Side-chain changes in a minibinder against a calponin-homology domain

The target was a calponin-homology (CH) domain-containing protein from Bilateria, and the sequence used may represent only one domain of it.

Target sequence: MKLLEEYKDSNPNFTIRRHHEQQREEVDHLDQLRQTIESRLKVTLPDNLPDALRDGVVLCHLANQIRPRSVASIHVPSPAVPKLTMAKCRRNVENFLEACRKIGVRQDQICSVHDILEEKSVIRVAITAGALVTIGTNPKQSMV

Starting 75-residue minibinder: PDEALYRRLARLLKEVAAERPSLRISDGDFSAYVGQILSDPESAAVVARQSDEEVRRWLREPGLLYFILFIQDQQ

The predicted pose of the binder on its target:
Amino acid sequence: MKLLEEYKDSNPNFTIRRHHEQQREEVDHLDQLRQTIESRLKVTLPDNLPDALRDGVVLCHLANQIRPRSVASIHVPSPAVPKLTMAKCRRNVENFLEACRKIGVRQDQICSVHDILEEKSVIRVAITAGALVTIGTNPKQSMV
Amino acid sequence: PDEALYRRLARLLKEVAAERPSLRISDGDFSAYVGQILSDPESAAVVARQSDEEVRRWLREPGLLYFILFIQDQQ
């Protein structure tokens, strides 16, 4: 028994399999996040989803689709400014997360700014976006 | 804005959008987005200097995505 456990721990094939299982789990969450956003916004997102979400533009539009005018101002790239500065990306992401709070996403389901800007956890971003869309699918009484 | 520049950007945007035939985009939507881009003098200057292929490249990614999101906000 001990020799087999030591063989497993030192065997690069076991390490490679565990790494592949973690990669499959992250791919599944990426696919779920993509499906959540694309189905609600009716868009086709670029292949590198975490990179596509880093500037906060798509996420802010998602919040506005769920509840109109939830994000009053979205900094969007243009031919003159093809890439947003980090400050503008951060502003978009902060405004998205604040919109999530105001719409009613539970605090323990709201990811950090770093999960989006630094791509720290696609799983946490998927939880936030999924919770937001769930609220939009089952809206409570309109707030007029 | 320069009428010729307006027509050029609208043509290029329509060409890029046509690469995705499932998209249903009205002429009014094309005009509104092109007008928004060219209302910024710096963006108009960039579009005016670039070749058609450079403009198409930006429109393919990320421009078309932002265009579709712009349309969604109009609804």

The site on the target comprised helical residues (Arg40, Leu41, Val57, Val58, His61 and Asn64), a loop from Lys42 to Pro46, and a proline-rich loop between Ile74 and Pro82. All structures and binding effects were computed, not measured, and may be mistaken. Each mutant was compared with the parent sequence, meaning the best design up to that point. Changes always refer to the binder.

Glu61→Val changed a loop residue that only grazed target Pro46. The mutant was predicted to be about as strong a binder as the parent sequence, which was retained. Valine made no steady contact, suggesting that little had depended on this peripheral glutamate.

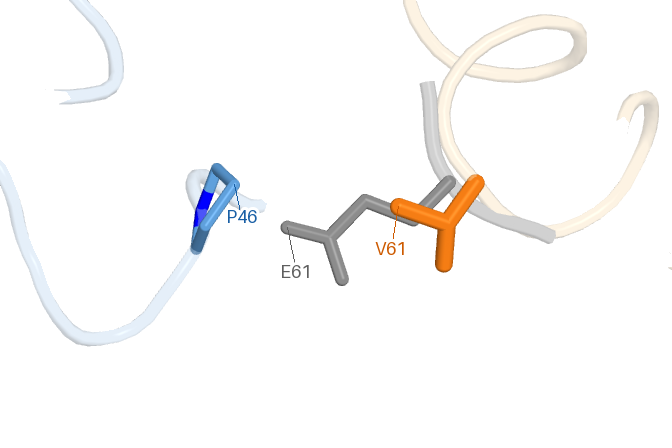
Glu61→Val near target Pro46, with the old side chain in gray, the new one in orange and target residues in blue. Throughout, dashed lines are the polar contacts of just the one model drawn; some don't hold up in repeat predictions, and the text doesn't count them.

Leu69→Glu replaced a helix 5 residue that rested against target Leu41, Val43, Val58 and His61. The modelled interaction lost much of its strength, and the change was discarded. No reliable binding arrangement emerged, probably because a carboxylate is costly to bury in a largely nonpolar patch.

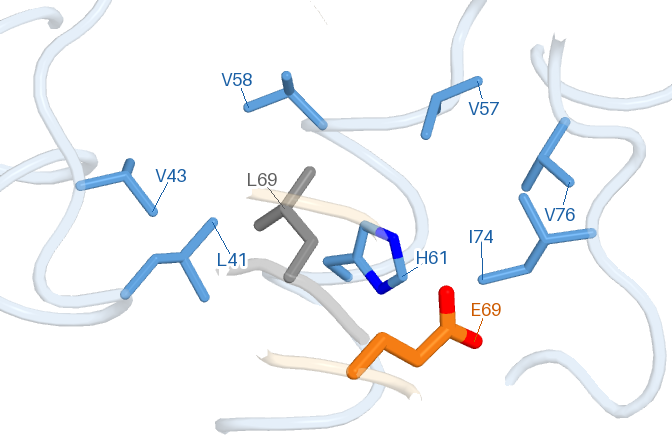
Leu69→Glu among target Leu41, Val43, Val58 and His61.

Glu3→Pro/Val46→Thr/Leu65→Arg altered a helix 1 residue outside the interface, a helix 3 contact with target Pro79, and a helix 5 contact with target Val43 and Leu45. With these changes in place, the binder was predicted to outperform the parent sequence and replaced it. Pro3 made no steady contact, and Thr46 met target Ala80. Arg65 lay along target Val43 and Pro46 and hydrogen-bonded to the Thr44 backbone. Arginine's long stem and polar tip may suit this loop, although its contribution was not isolated.

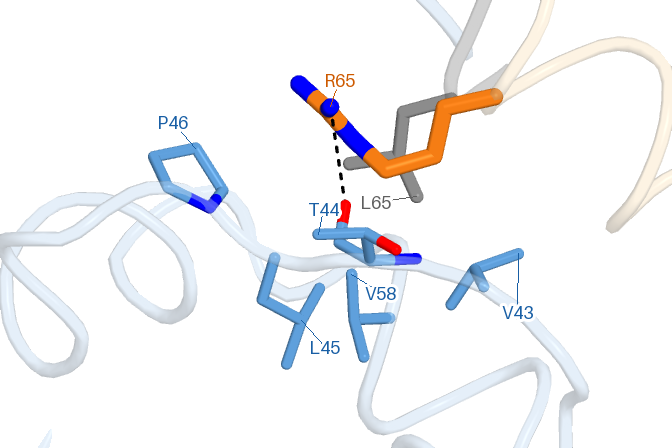
Leu65→Arg beside target Val43, Thr44, Leu45 and Pro46.

Ser43→Gln/Arg65→Ala/Tyr66→Pro replaced a serine that brushed target Ala80 and Val81, the new arginine, and a tyrosine lying against target Val57 and Pro77. This binder was expected to bind far more weakly than the parent sequence and was dropped. It could not be placed with confidence. Proline may have distorted helix 5, while alanine could not supply the arginine's side-chain hydrogen bond.

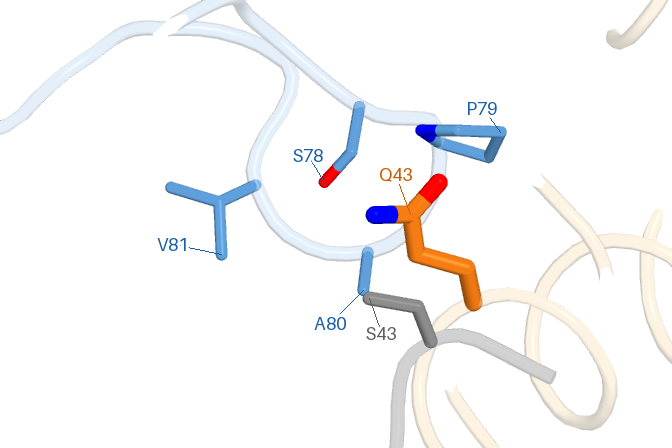
Ser43→Gln near target Ser78, Pro79, Ala80 and Val81.

Tyr66→Leu changed only that helix 5 tyrosine, which touched target Val57 and Pro77. The mutant was predicted to be the stronger binder and became the parent sequence. Leu66 kept just the Pro77 contact. In helix 3, binder Ser43, Thr46 and Val47 now met target Pro79, while Gln50 released it. The smaller side chain may have let the binder settle more closely around the proline-rich loop.

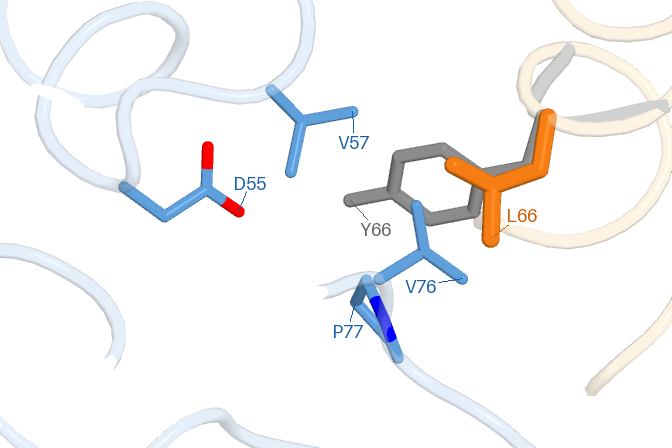
Tyr66→Leu with target Asp55, Val57, Val76 and Pro77.

Thr46→Met/Leu66→Met/Leu69→Ile changed the residues touching, respectively, target Pro79 and Ala80, Pro77, and the Leu41/Val43/His61 patch. The computed interaction weakened greatly, and the parent sequence stood. Met46 kept its partners and Met66 added target Val57 and Val76. However, Ile69 lost target Leu41, and binder Asp73 lost its hydrogen bonds to target His61 and Asn64. Isoleucine, which branches close to the backbone, possibly fitted the patch less well.

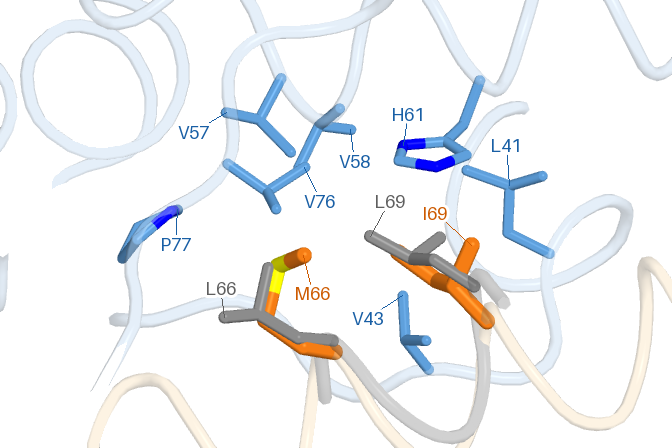
Leu69→Ile and Leu66→Met facing target Leu41, Val43, Val57, His61, Val76 and Pro77.

Ala10→Met/Ile25→Tyr/Glu42→Ala/Ser43→Asp altered two residues without steady target contact and two in helix 3. Glu42 skimmed target Ala80, while Ser43 hydrogen-bonded to target Ser78 and touched Pro79. With these changes, the binder was predicted to outperform the parent sequence, and all four were carried forward. Asp43 kept the serine's contacts and added a hydrogen bond to the target Ala80 backbone, and binder Gln72 gained one to the target Leu41 backbone. A short carboxylate plausibly suits the loop's hydrogen-bond donors, but no change was tested alone.

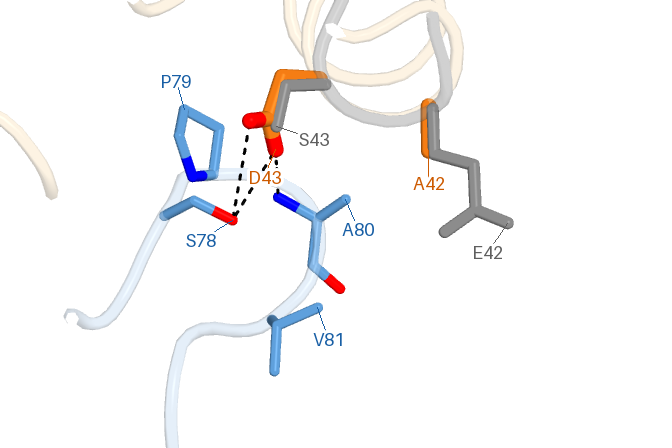
Ser43→Asp and Glu42→Ala beside target Ser78, Pro79 and Ala80.

Leu66→Tyr/Ile68→Met/Leu69→Ala/Asp73→Glu remodelled helix 5, where the old residues touched target Pro77, Val43 and the nonpolar patch, and Asp73 bonded to target His61 and Asn64. Predicted binding was far weaker, and the mutant was rejected. Tyr66 hydrogen-bonded to target Asp55 and Glu73 still bonded to His61, but Met68 made only glancing contact and Ala69 reached only His61. Binder Asp43 also lost its hydrogen bonds. The added polar contact apparently could not offset these losses.

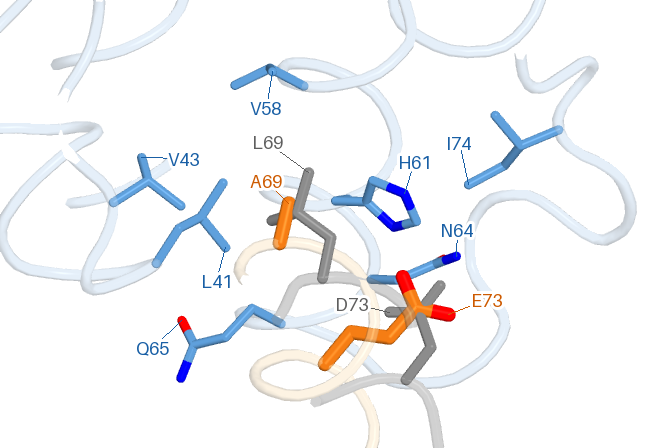
Leu69→Ala and Asp73→Glu with target Leu41, Val43, His61 and Asn64.

Arg20→Leu/Ala42→Ile/Leu69→Tyr replaced a loop residue grazing target Thr44, a helix 3 residue grazing target Ala80, and the leucine on the nonpolar patch. The mutant was predicted to be the weaker binder and was not kept. Leu20 and Ile42 contributed little contact. Tyr69 retained the leucine's partners, but binder Arg65 lost target Thr44 and Pro46. The larger ring may have preserved the nonpolar contacts while displacing its neighbours.

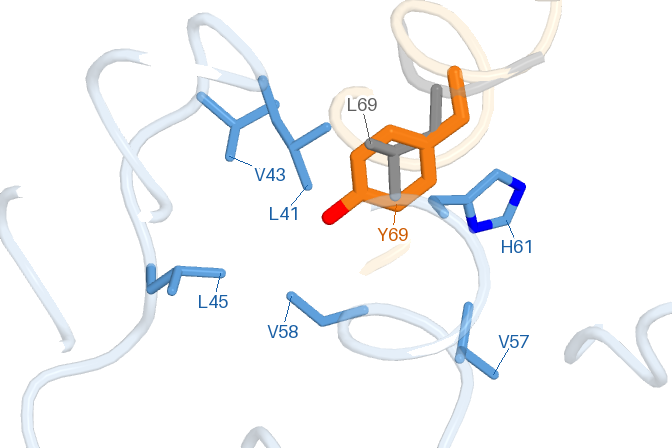
Leu69→Tyr against target Leu41, Val43 and His61.

Thr46→Met/Val47→Leu/Leu69→Ala/Gln72→His changed two helix 3 residues touching target Pro79 and two helix 5 residues touching target Leu41. The modelled interaction lost considerable strength, so the parent sequence remained. The binder shifted: Leu47 still met target Pro79, but Met46 reached only Ala80, Ala69 only His61, and His72 moved to Lys42. Losing hold of target Leu41 probably helped to unseat helix 5.

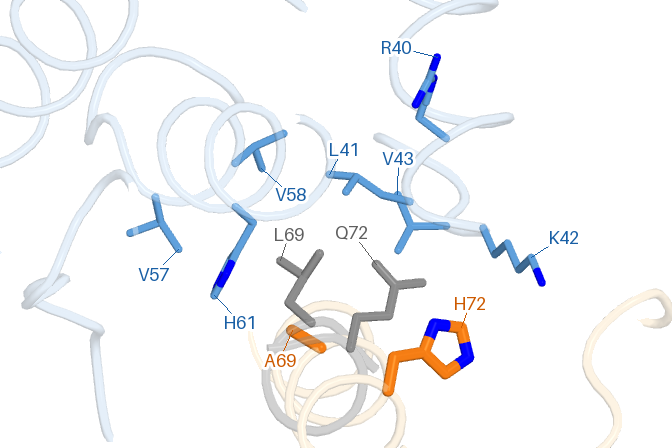
Leu69→Ala and Gln72→His near target Leu41, Lys42, Val43 and His61.

Trp58→Asn/Leu66→Arg/Leu69→Ile replaced the helix 4 tryptophan lying against target Ser78 and Pro79, together with the leucines at target Pro77 and the nonpolar patch. So changed, the binder was predicted to underperform the parent sequence by a wide margin and was set aside. No dependable complex was obtained. Aromatic rings pair well with proline, and asparagine probably could not replace that surface, although the other changes may have contributed.

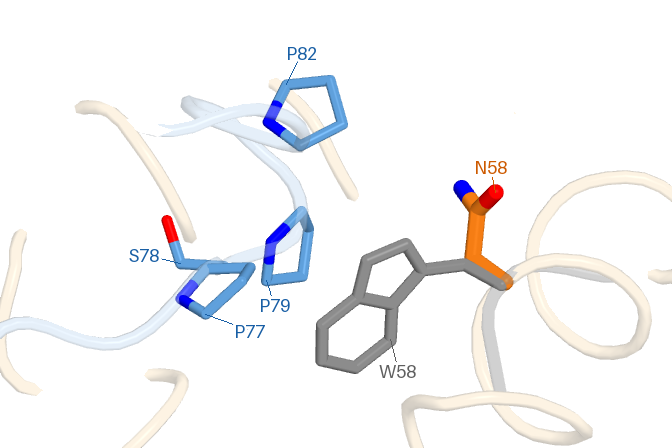
Trp58→Asn near target Ser78 and Pro79, with the mutant laid onto the earlier design's pose.

Asp43→Glu/Glu61→Gln/Arg65→Phe altered the aspartate bonded to target Ser78 and Ala80, the glutamate near target Pro46, and the arginine spanning target Val43, Thr44 and Pro46. This binder was expected to bind much more weakly and was discarded. It adopted a different orientation, in which Glu43 kept the hydrogen bonds, Gln61 reached target Pro77 and Pro82, and Phe65 had no steady partner. Loss of the arginine's anchoring was a plausible cause.

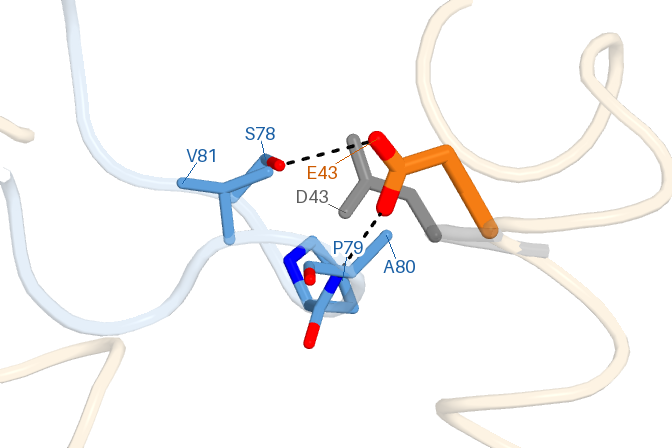
Asp43→Glu beside target Ser78, Pro79 and Ala80.

Val47→Asn/Leu66→Asp/Leu69→Ile changed nonpolar residues touching target Pro79, Pro77 and the Leu41/Val43/His61 patch. The mutant was predicted to be by far the weaker binder, leaving the parent sequence in place. Asn47 still met target Pro79, but Asp66 scarcely reached Pro77 and Ile69 again lost Leu41. Proline rings offer no hydrogen-bond donor, so a carboxylate was probably a poor partner.

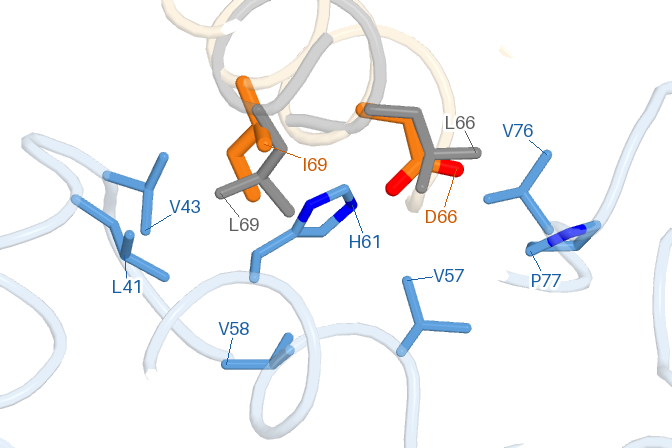
Leu69→Ile and Leu66→Asp with target Leu41, Val43, His61 and Pro77.

Leu69→His replaced only the leucine touching target Leu41, Val43 and His61. The computed interaction lost much strength, and the change was not adopted. His69 hydrogen-bonded to target His61 and touched Val76, but left Leu41 and Val43. The binder shifted and its Arg65 lost target Val43, Thr44 and Pro46. A polar bond here seemed a poor exchange for nonpolar packing.

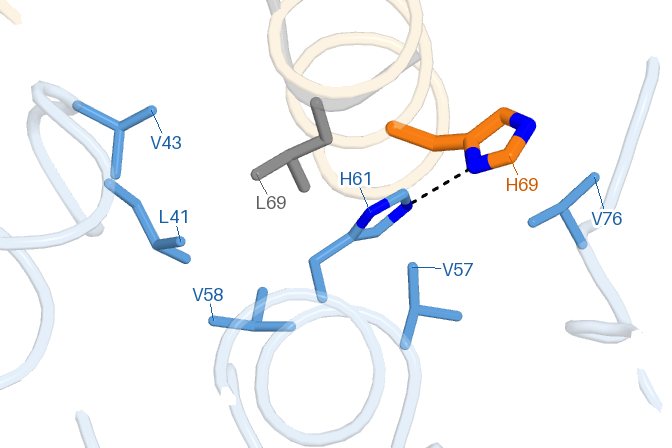
Leu69→His among target Leu41, Val43, His61 and Val76.

Glu61→Leu/Ile68→Met/Asp73→Arg changed the peripheral loop glutamate, the isoleucine touching target Val43, and the aspartate bonded to target His61 and Asn64. With these changes, the binder was predicted to fall far short of the parent sequence and was dropped. Leu61 and Met68 made no steady contact, and Arg73 merely brushed target Gln65. Since valine had been tolerated at binder position 61, the helix 5 changes were the likelier cause.

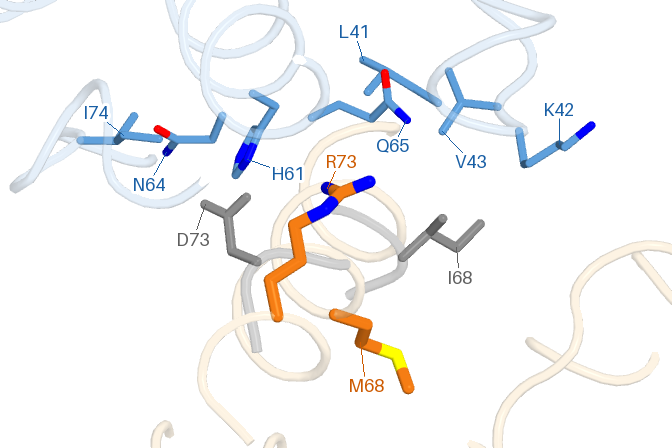
Asp73→Arg and Ile68→Met near target Val43, His61, Asn64 and Gln65.

Asp43→Phe/Leu69→Asn/Gln72→Glu/Asp73→Ala replaced the leucine on the nonpolar patch and the residues hydrogen-bonded to target Ser78, Ala80, Leu41, His61 and Asn64. Predicted binding was far weaker than for the parent sequence, which was retained. No credible placement was found, probably because polar anchors and nonpolar packing were disrupted together.

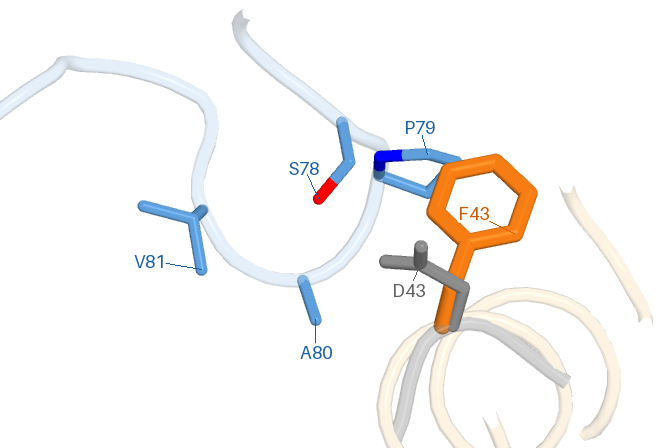
Asp43→Phe near target Ser78, Pro79 and Ala80, with the mutant laid onto the earlier design's pose.

The best design overall carried Glu3→Pro/Ala10→Met/Ile25→Tyr/Glu42→Ala/Ser43→Asp/Val46→Thr/Leu65→Arg/Tyr66→Leu. It was predicted to bind far better than the starting design, with a confidently modelled interface.

Final sequence: PDPALYRRLMRLLKEVAAERPSLRYSDGDFSAYVGQILSDPADAATVARQSDEEVRRWLREPGLRLFILFIQDQQ

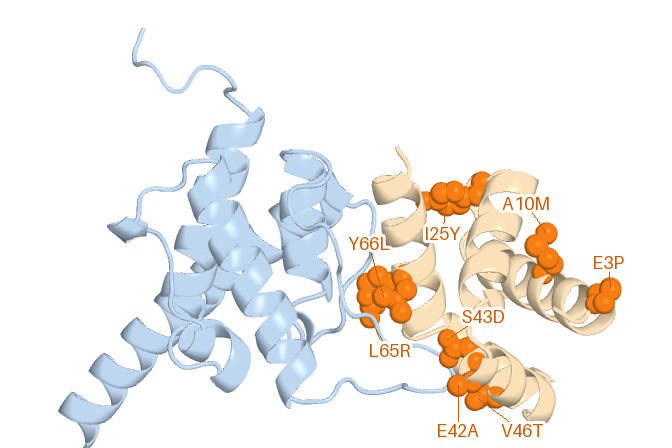
The final complex, with the target in pale blue, the binder in pale orange and side chains that differ from the start as orange spheres.

The predictions favored leucine at binder position 69, against target Leu41, Val43 and His61, with Ile68 alongside on target Val43. Every mutant that replaced this leucine fared worse, including the single changes to glutamate and histidine. At the proline-rich loop, they favored leucine over tyrosine at binder position 66, facing target Pro77, and the best design surrounded target Pro79 with binder Ile37, Thr46, Val47 and Trp58.

Around this largely nonpolar core, the favored design used polar side chains matched in reach to their partners: binder Asp43 to target Ser78 and the Ala80 backbone, Arg65 to the Thr44 backbone, Gln72 to the Leu41 backbone, and Asp73 to His61 and Asn64. These assignments were less certain, because the positions changed only in combination with others. The predictions argued chiefly against polar or charged residues at the nonpolar contacts and, more tentatively, against reshaping Leu69, placing proline within helix 5, or trading the polar anchors for hydrophobic side chains.